# Designing a minibinder against a UrcA family protein

The target is a UrcA family protein from Alphaproteobacteria.

Target sequence: MSRLKLAGWLVLLPMAAAAQDTVPYGSRAGMQVSVVARSGIDTADAVVRVVHTRADARSYCVHYVLDPSDRCVEDTMADLAGQLRDRIDGNCETGVFTDLWGTRMQFLGRMAQPTELGADWDLRVIEDTDAGPLDGSMASGYGVALDQFRALCPARLN

Starting binder: MNKEEFEKIKKILEEKREEAVKEKSVKKIQKYDQIYDFFAYLNNNKNPKKAKKIAKRNAKKFKHLIYEDVKKEIKEVAKEVKGEVLKEVIELFK

Here is the predicted structure of the unmutated complex.
């Protein structure tokens, strides 16, 4: 045992606590929003409040568009203005949540068998009554939905 | 759609995307990436109706994208490749 273990642990803790500084709104590089507040994490009333910042728009422009200009940043912010909600929110007990686009989703736990594309978690779009679980592909938005759910209900993914 | 057809689609879309990047056209980059997502989903799931729903939902997320333009380009890529994917796309969007 010793003071060295405590010192090393303390250095790592702040970095781990800041790992969820952004939440994705899309599957491509830089498609992200910044977290500004959290409440009720892992409860029936979980909320993560977000803002699409200029820095987020620049990340998109640099990594996705390959155009670091201020014009790309301004166009990106204008394109998304009014399209994204200012939060994700959900009930970690039921697994029902609303994503950044306003789509109602449901997390139903670990699947008995992963999908062919490696999705381990049963995530569904409630409005798509016949669709079944997201298949794990980028096109389905599986990774984005999973990351948003993790931000609300991380204990459900342990 | 078969694997050879999907490989041809990937090459066509990669070339179009590279041109869009050189033009600095965010609109075209996003369009070709959404078209790629449509064909990738169709290839992975063999579910044309769901692939169409995904394409329609994704086009609505960005103000500058118009679903009818995405649909038109999906048809043009399928026509360039022909074969099974062309039949699937024609049936899906008739």
């Amino acid at each position: 045992m010793s003071r060295l273990k405590l010192a090393g642990w303390l250095v790592l803790l702040p970095m781990a606590a800041a790992a969820q500084d952004t939440v994705p709104y899309g599957s491509r590089a830089g498609m992200q929003v910044s977290v500004v507040a959290r409440s009720g994490i892992d409860t029936a009333d979980a909320v993560v409040r977000v803002v699409h910042t200029r820095a987020d728009a620049r990340s998109y422009c640099v990594h996705y568009v390959l155009d670091p200009s201020d014009r790309c940043v301004e166009d990106t912010m204008a394109d998304l203005a009014g399209q994204l909600r200012d939060r994700i929110d959900g009930n970690c007990e039921t697994g029902v949540f609303t994503d950044l686009w306003g789509t109602r989703m449901q997390f139903l736990g670990r699947m008995a068998q992963p999908t062919e594309l490696g999705a381990d978690w049963d995530l569904r779009v409630i409005e798509d009554t016949d669709a079944g679980p997201l298949d794990g592909s980028m096109a389905s938005g599986y990774g984005v939905a999973l990351d948003q759910f993790r931000a609300l209900c991380p204990a459900r993914l342990n | 759609m078969n694997k050879e057809e999907f490989e041809k689609i990937k090459k066509i879309l990669e070339e179009k995307r590279e041109e869009a990047v050189k033009e600095k056209s965010v609109k075209k980059i996003q369009k070709y990436d959404q078209i790629y997502d449509f064909f990738a989903y169709l290839n992975n799931n063999k579910n044309p109706k769901k692939a169409k729903k995904i394409a329609k939902r994704n086009a609505k997320k960005f103000k500058h994208l118009i679903y009818e333009d995405v649909k038109k380009e999906i048809k043009e890529v399928a026509k360039e490749v022909k074969g099974e994917v062309l039949k699937e796309v024609i049936e899906l969007f008739k």

Every structure and every effect on binding described here is a computed prediction, not a measurement.

## Helix 2 and the loop after helix 3

Trial 1. Is arginine in place of the binder's Asp33 favourable or unfavourable for binding?

Result: Strongly unfavourable, by prediction. Asp33 forms a salt bridge with the target's Arg28 and a hydrogen bond with its Tyr64. The variant has no reliable docked structure, plausibly because two positive charges now meet. The starting design remains the current lead.

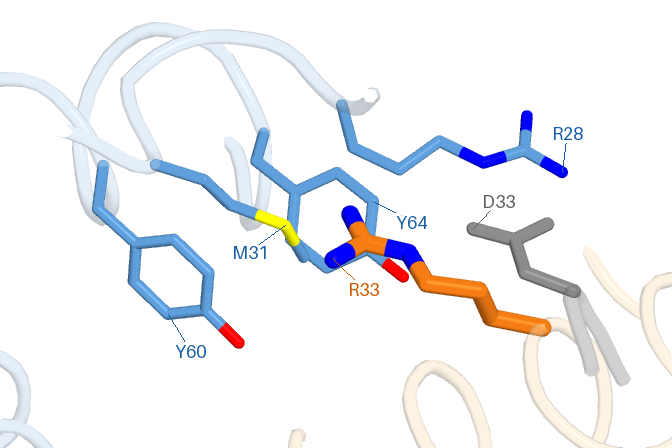
Arginine (orange) in place of Asp33 (gray), overlaid on the earlier pose, with target Arg28, Met31, Tyr60 and Tyr64 in blue. These views use one predicted model apiece and draw its polar contacts as dashes; some don't hold up in repeat predictions, and the text doesn't count them.

Trial 2. Claim: proline in place of the binder's Lys63 improves on the current lead. Do you agree?

Result: Disagree; predicted binding is far worse. This loop lysine hydrogen-bonds with the target's Ala78, Asp79 and Ala81, whereas proline only rests against target Gln83. Lacking both an amino group and a backbone NH, proline probably cannot sustain that network.

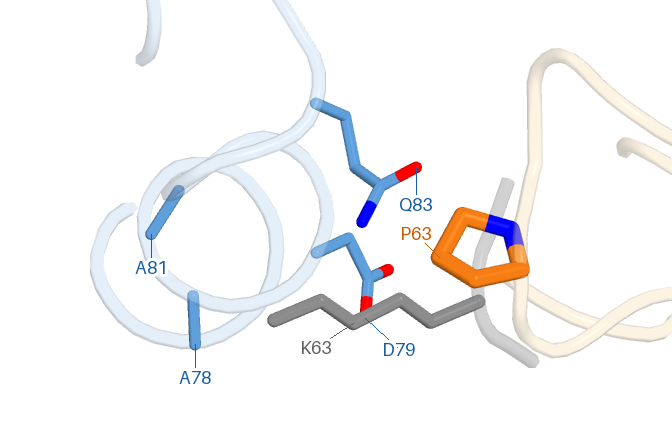
Proline in place of Lys63, with target Ala78, Asp79, Ala81 and Gln83.

Trial 3. Would asparagine in place of the binder's Ile66 be a gain or a loss?

Result: A predicted gain, giving a new current lead. Neither side chain makes lasting contact with the target from this loop. Binder Asp33 adds a backbone hydrogen bond to target Arg28, but the contacts offer no direct explanation.

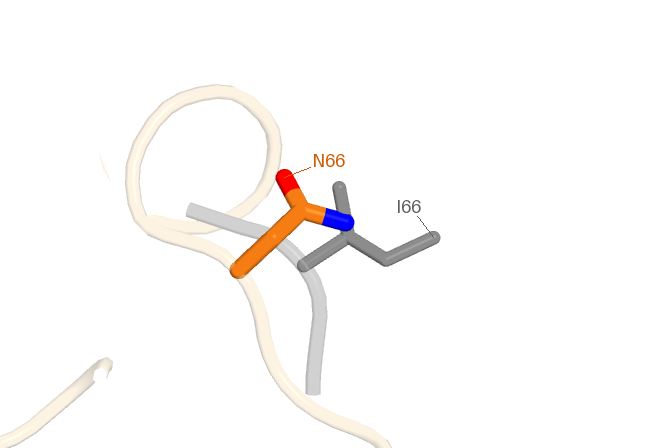
Asparagine in place of Ile66, with no target residue near enough to draw.

Trial 4. Should I prioritize glycine in place of the binder's Tyr36?

Result: No particular reason; predicted binding is about unchanged, so the mutation is not kept. The tyrosine only grazes target Arg28 from helix 2, so glycine has little to lose. Binder Asp33's new backbone bond also disappears, at no evident cost.

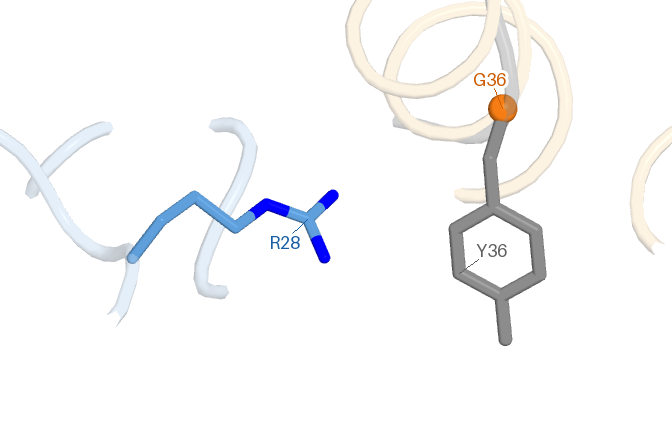
Glycine in place of Tyr36, with target Arg28.

## Along the three helices

Trial 5. Would you expect threonine in place of the binder's Val21 to help engage the target?

Result: No, modelled engagement seems unaffected, and valine stays. Both residues lie against target Leu66 from helix 1, and their similar branched shapes probably make them interchangeable.

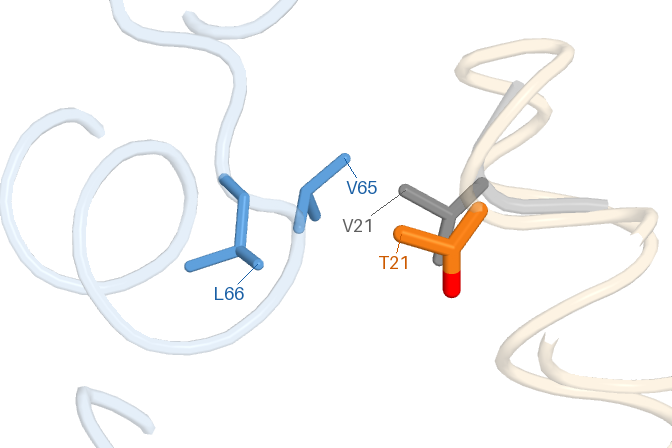
Threonine in place of Val21, with target Val65 and Leu66.

Trial 6. Is tyrosine in place of the binder's Lys53 favourable or unfavourable?

Result: Neither; it is predicted to be neutral and is set aside. The helix 3 lysine brushes target Asp128, while the ring packs against Asp128 and Ala131. The binder's loop meanwhile loses contacts with target Asp79 and Ala81, perhaps cancelling any benefit.

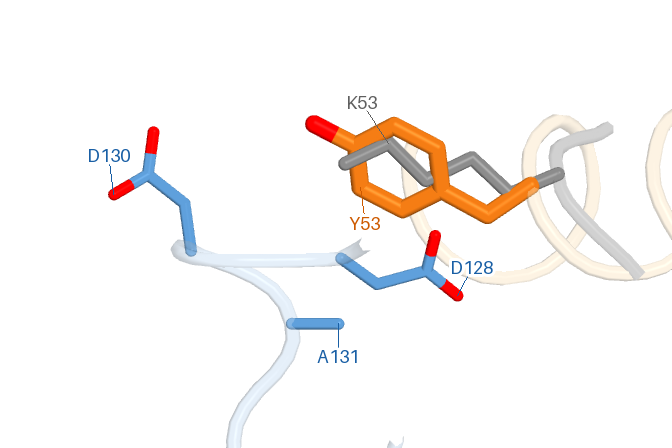
Tyrosine in place of Lys53, with target Asp128, Asp130 and Ala131.

Trial 7. Claim: asparagine in place of the binder's Asp33, with tyrosine in place of its Arg57, makes a better binder. Do you agree?

Result: Disagree; it is predicted to bind far worse, and no dependable pose emerges. The mutations remove the charges that pair with target Arg28 and Asp128, respectively. Either loss, or both, could be responsible.

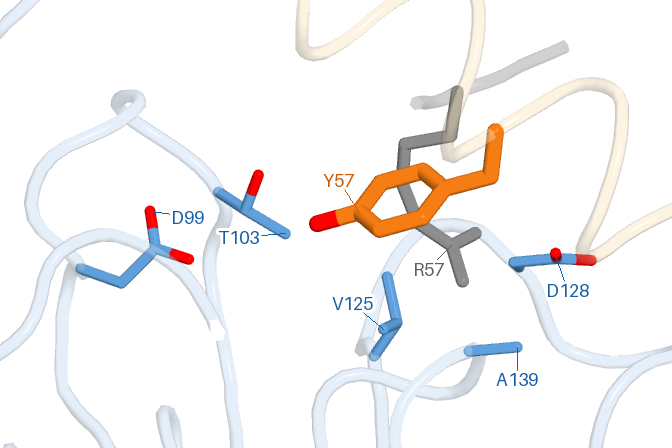
Tyrosine in place of Arg57, with target Asp99, Thr103, Val125, Asp128 and Ala139.

Trial 8. Would leucines in place of the binder's Gln30 and Lys31 be a gain or a loss?

Result: A computed gain, and both enter the current lead. On helix 2, position 30 trades a hydrogen bond with target Tyr60 for packing against target Tyr64, whose ring suits a nonpolar neighbour. Position 31 has no stable target contact before or after. The new packing may explain the gain, but neither mutation is tested alone.

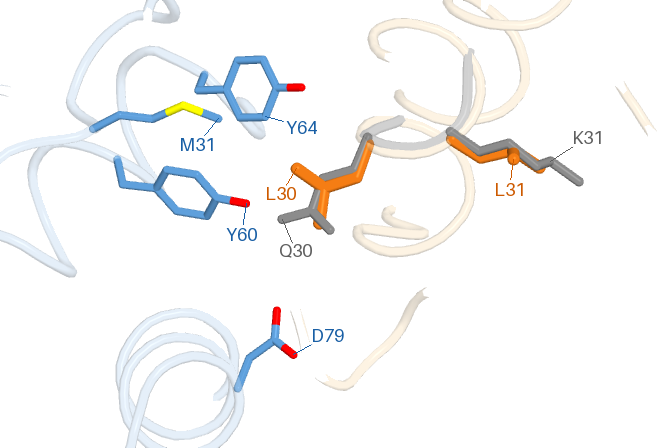
Leucines in place of Gln30 and Lys31, with target Met31, Tyr60, Tyr64 and Asp79.

## Around the target's Asp79 and Gln83

Trial 9. Should I prioritize lysine in place of the binder's His64?

Result: Yes; predicted binding rises, and this becomes the current lead. Both loop residues pack against target Asp79 and make a backbone hydrogen bond to it, but lysine turns histidine's additional hydrogen bond into a salt bridge. A full positive charge probably suits the carboxylate better.

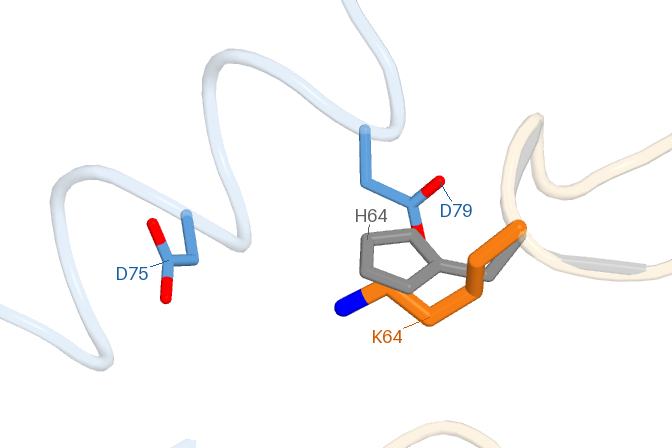
Lysine in place of His64, with target Asp75 and Asp79.

Trial 10. Would you expect arginine in place of the binder's Lys61 to help?

Result: No, the predicted effect is negligible, so lysine stays. At the end of helix 3, both make a backbone hydrogen bond to target Gln83 and lean on target Trp101. Neither contact seems to require a particular side-chain tip.

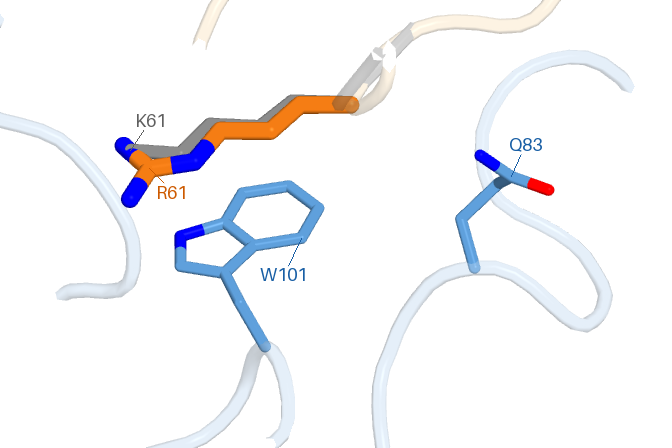
Arginine in place of Lys61, with target Gln83 and Trp101.

Trial 11. Is valine in place of the binder's Phe62 favourable or unfavourable?

Result: Strongly unfavourable in the prediction. The ring reaches from the loop to target Tyr25, Met31, Asp79 and Leu80. With valine the docking becomes uncertain, probably because it is too short to fill this largely hydrophobic pocket.

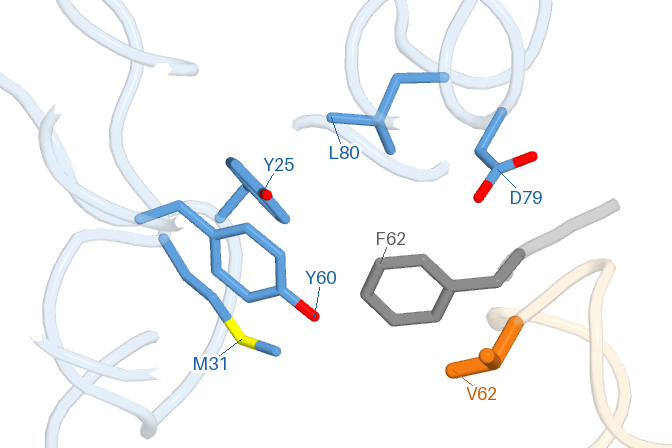
Valine in place of Phe62, with target Tyr25, Met31, Tyr60, Asp79 and Leu80.

## Facing the target's Arg28 and Tyr64

Trial 12. Claim: phenylalanine in place of the binder's Asp33 beats the current lead. Do you agree?

Result: Disagree; computed binding is far weaker, with no trustworthy pose. A bulky, uncharged ring can reproduce neither the salt bridge to target Arg28 nor the hydrogen bond to target Tyr64, which likely explains the drop.

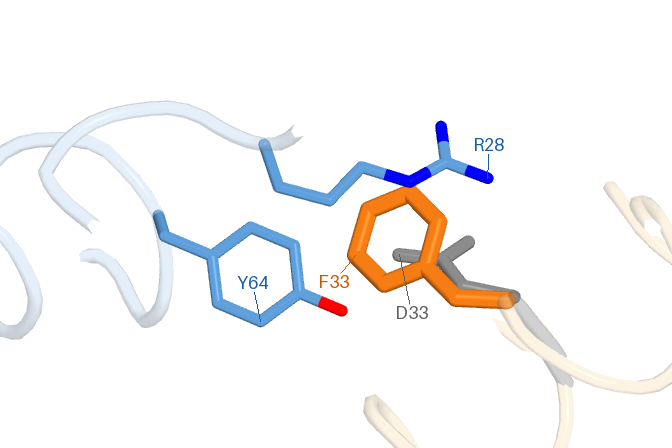
Phenylalanine in place of Asp33, overlaid on the earlier pose, with target Arg28 and Tyr64.

Trial 13. Would isoleucine in place of the binder's Val26, with glutamate in place of its Asp33, be a gain or a loss?

Result: A large predicted loss. The binder shifts, and position 26 leaves target Val65 to skim target Tyr60. Glutamate keeps the salt bridge to target Arg28, but both it and binder Leu30 lose target Tyr64. Each mutation adds a carbon, and either could disturb the fit of helix 2.

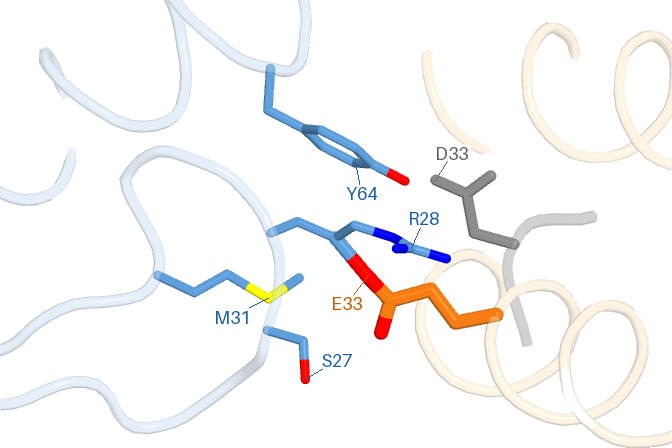
Glutamate in place of Asp33, with target Ser27, Arg28, Met31 and Tyr64.

## Helix 3 and the adjoining loop

Trial 14. Should I prioritize glutamine in place of the binder's Lys61?

Result: No particular reason; expected binding is much the same, and lysine stays. Glutamine preserves the contacts with target Gln83 and Trp101, suggesting that charge is unnecessary here.

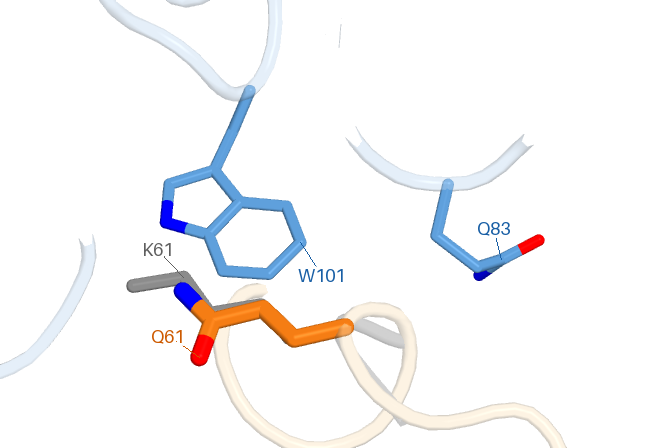
Glutamine in place of Lys61, with target Gln83 and Trp101.

Trial 15. Would you expect isoleucine in place of the binder's Lys53 to help?

Result: No, predicted engagement is about equal, and the current lead stands. Lys53 now forms a salt bridge with target Asp130, while isoleucine just reaches target Asp128, so that bridge seems dispensable. Binder Lys64 also loses its salt bridge, a caution against crediting single contacts.

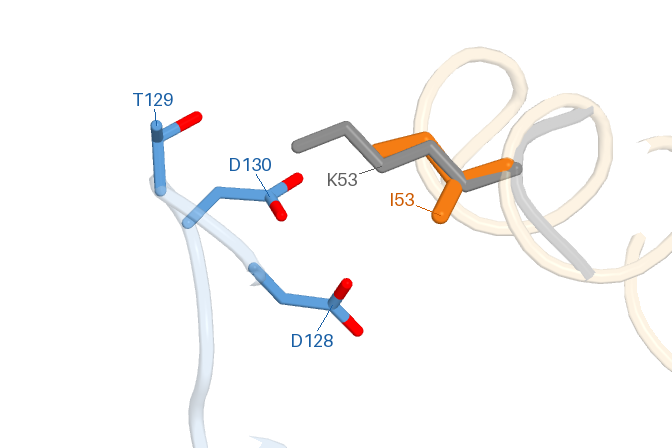
Isoleucine in place of Lys53, with target Asp128, Thr129 and Asp130.

Trial 16. Is glutamine in place of the binder's Lys63 favourable or unfavourable?

Result: It is predicted to be strongly unfavourable. Glutamine still packs against target Asp79 and Gln83 and bonds to Asp79's backbone, but loses the bonds to target Ala78 and Ala81. Lysine's long, charged side chain probably serves these backbone carbonyls better.

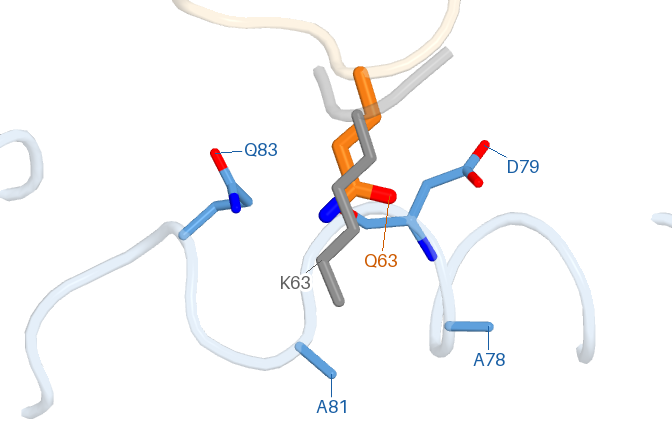
Glutamine in place of Lys63, with target Ala78, Asp79, Ala81 and Gln83.

## What this target wants from a binder

The best design comes from trial 9 and carries Leu30, Leu31, Lys64 and Asn66. It has a confidently modelled interface and is predicted to bind far better than the start.

Final binder: MNKEEFEKIKKILEEKREEAVKEKSVKKILLYDQIYDFFAYLNNNKNPKKAKKIAKRNAKKFKKLNYEDVKKEIKEVAKEVKGEVLKEVIELFK

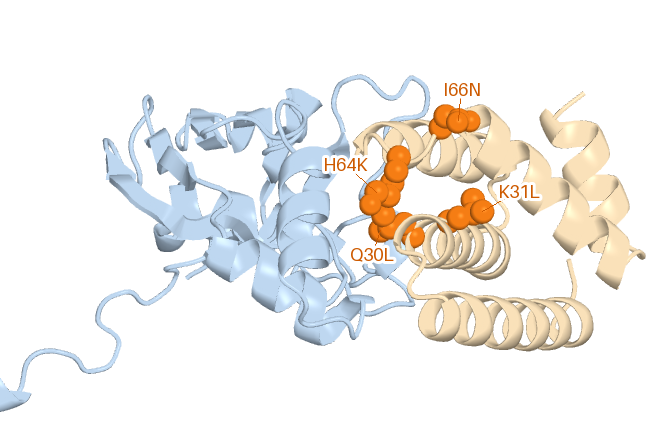
The final complex, with the target pale blue, the binder pale orange and the mutated side chains as orange spheres.

On binder helix 2, the predictions favor a short, acidic Asp33 against target Arg28 and Tyr64, with nonpolar Val26, Ile29 and Leu30 covering target Tyr64 and Val65. In the binder's loop, they favor a large aromatic Phe62 for the pocket, Lys63 for the target's backbone and a positive Lys64 beside target Asp79. Binder Asn66 is also favored, for unclear reasons.

Binder Asp37 and Arg57 pair with target Arg28 and Asp128 and seem worth keeping, though neither is tested alone. Binder positions 21, 36, 53 and 61 tolerate the substitutions tried. The predictions argue against a positive or bulky residue at 33, a small one at 62, and proline or glutamine at 63.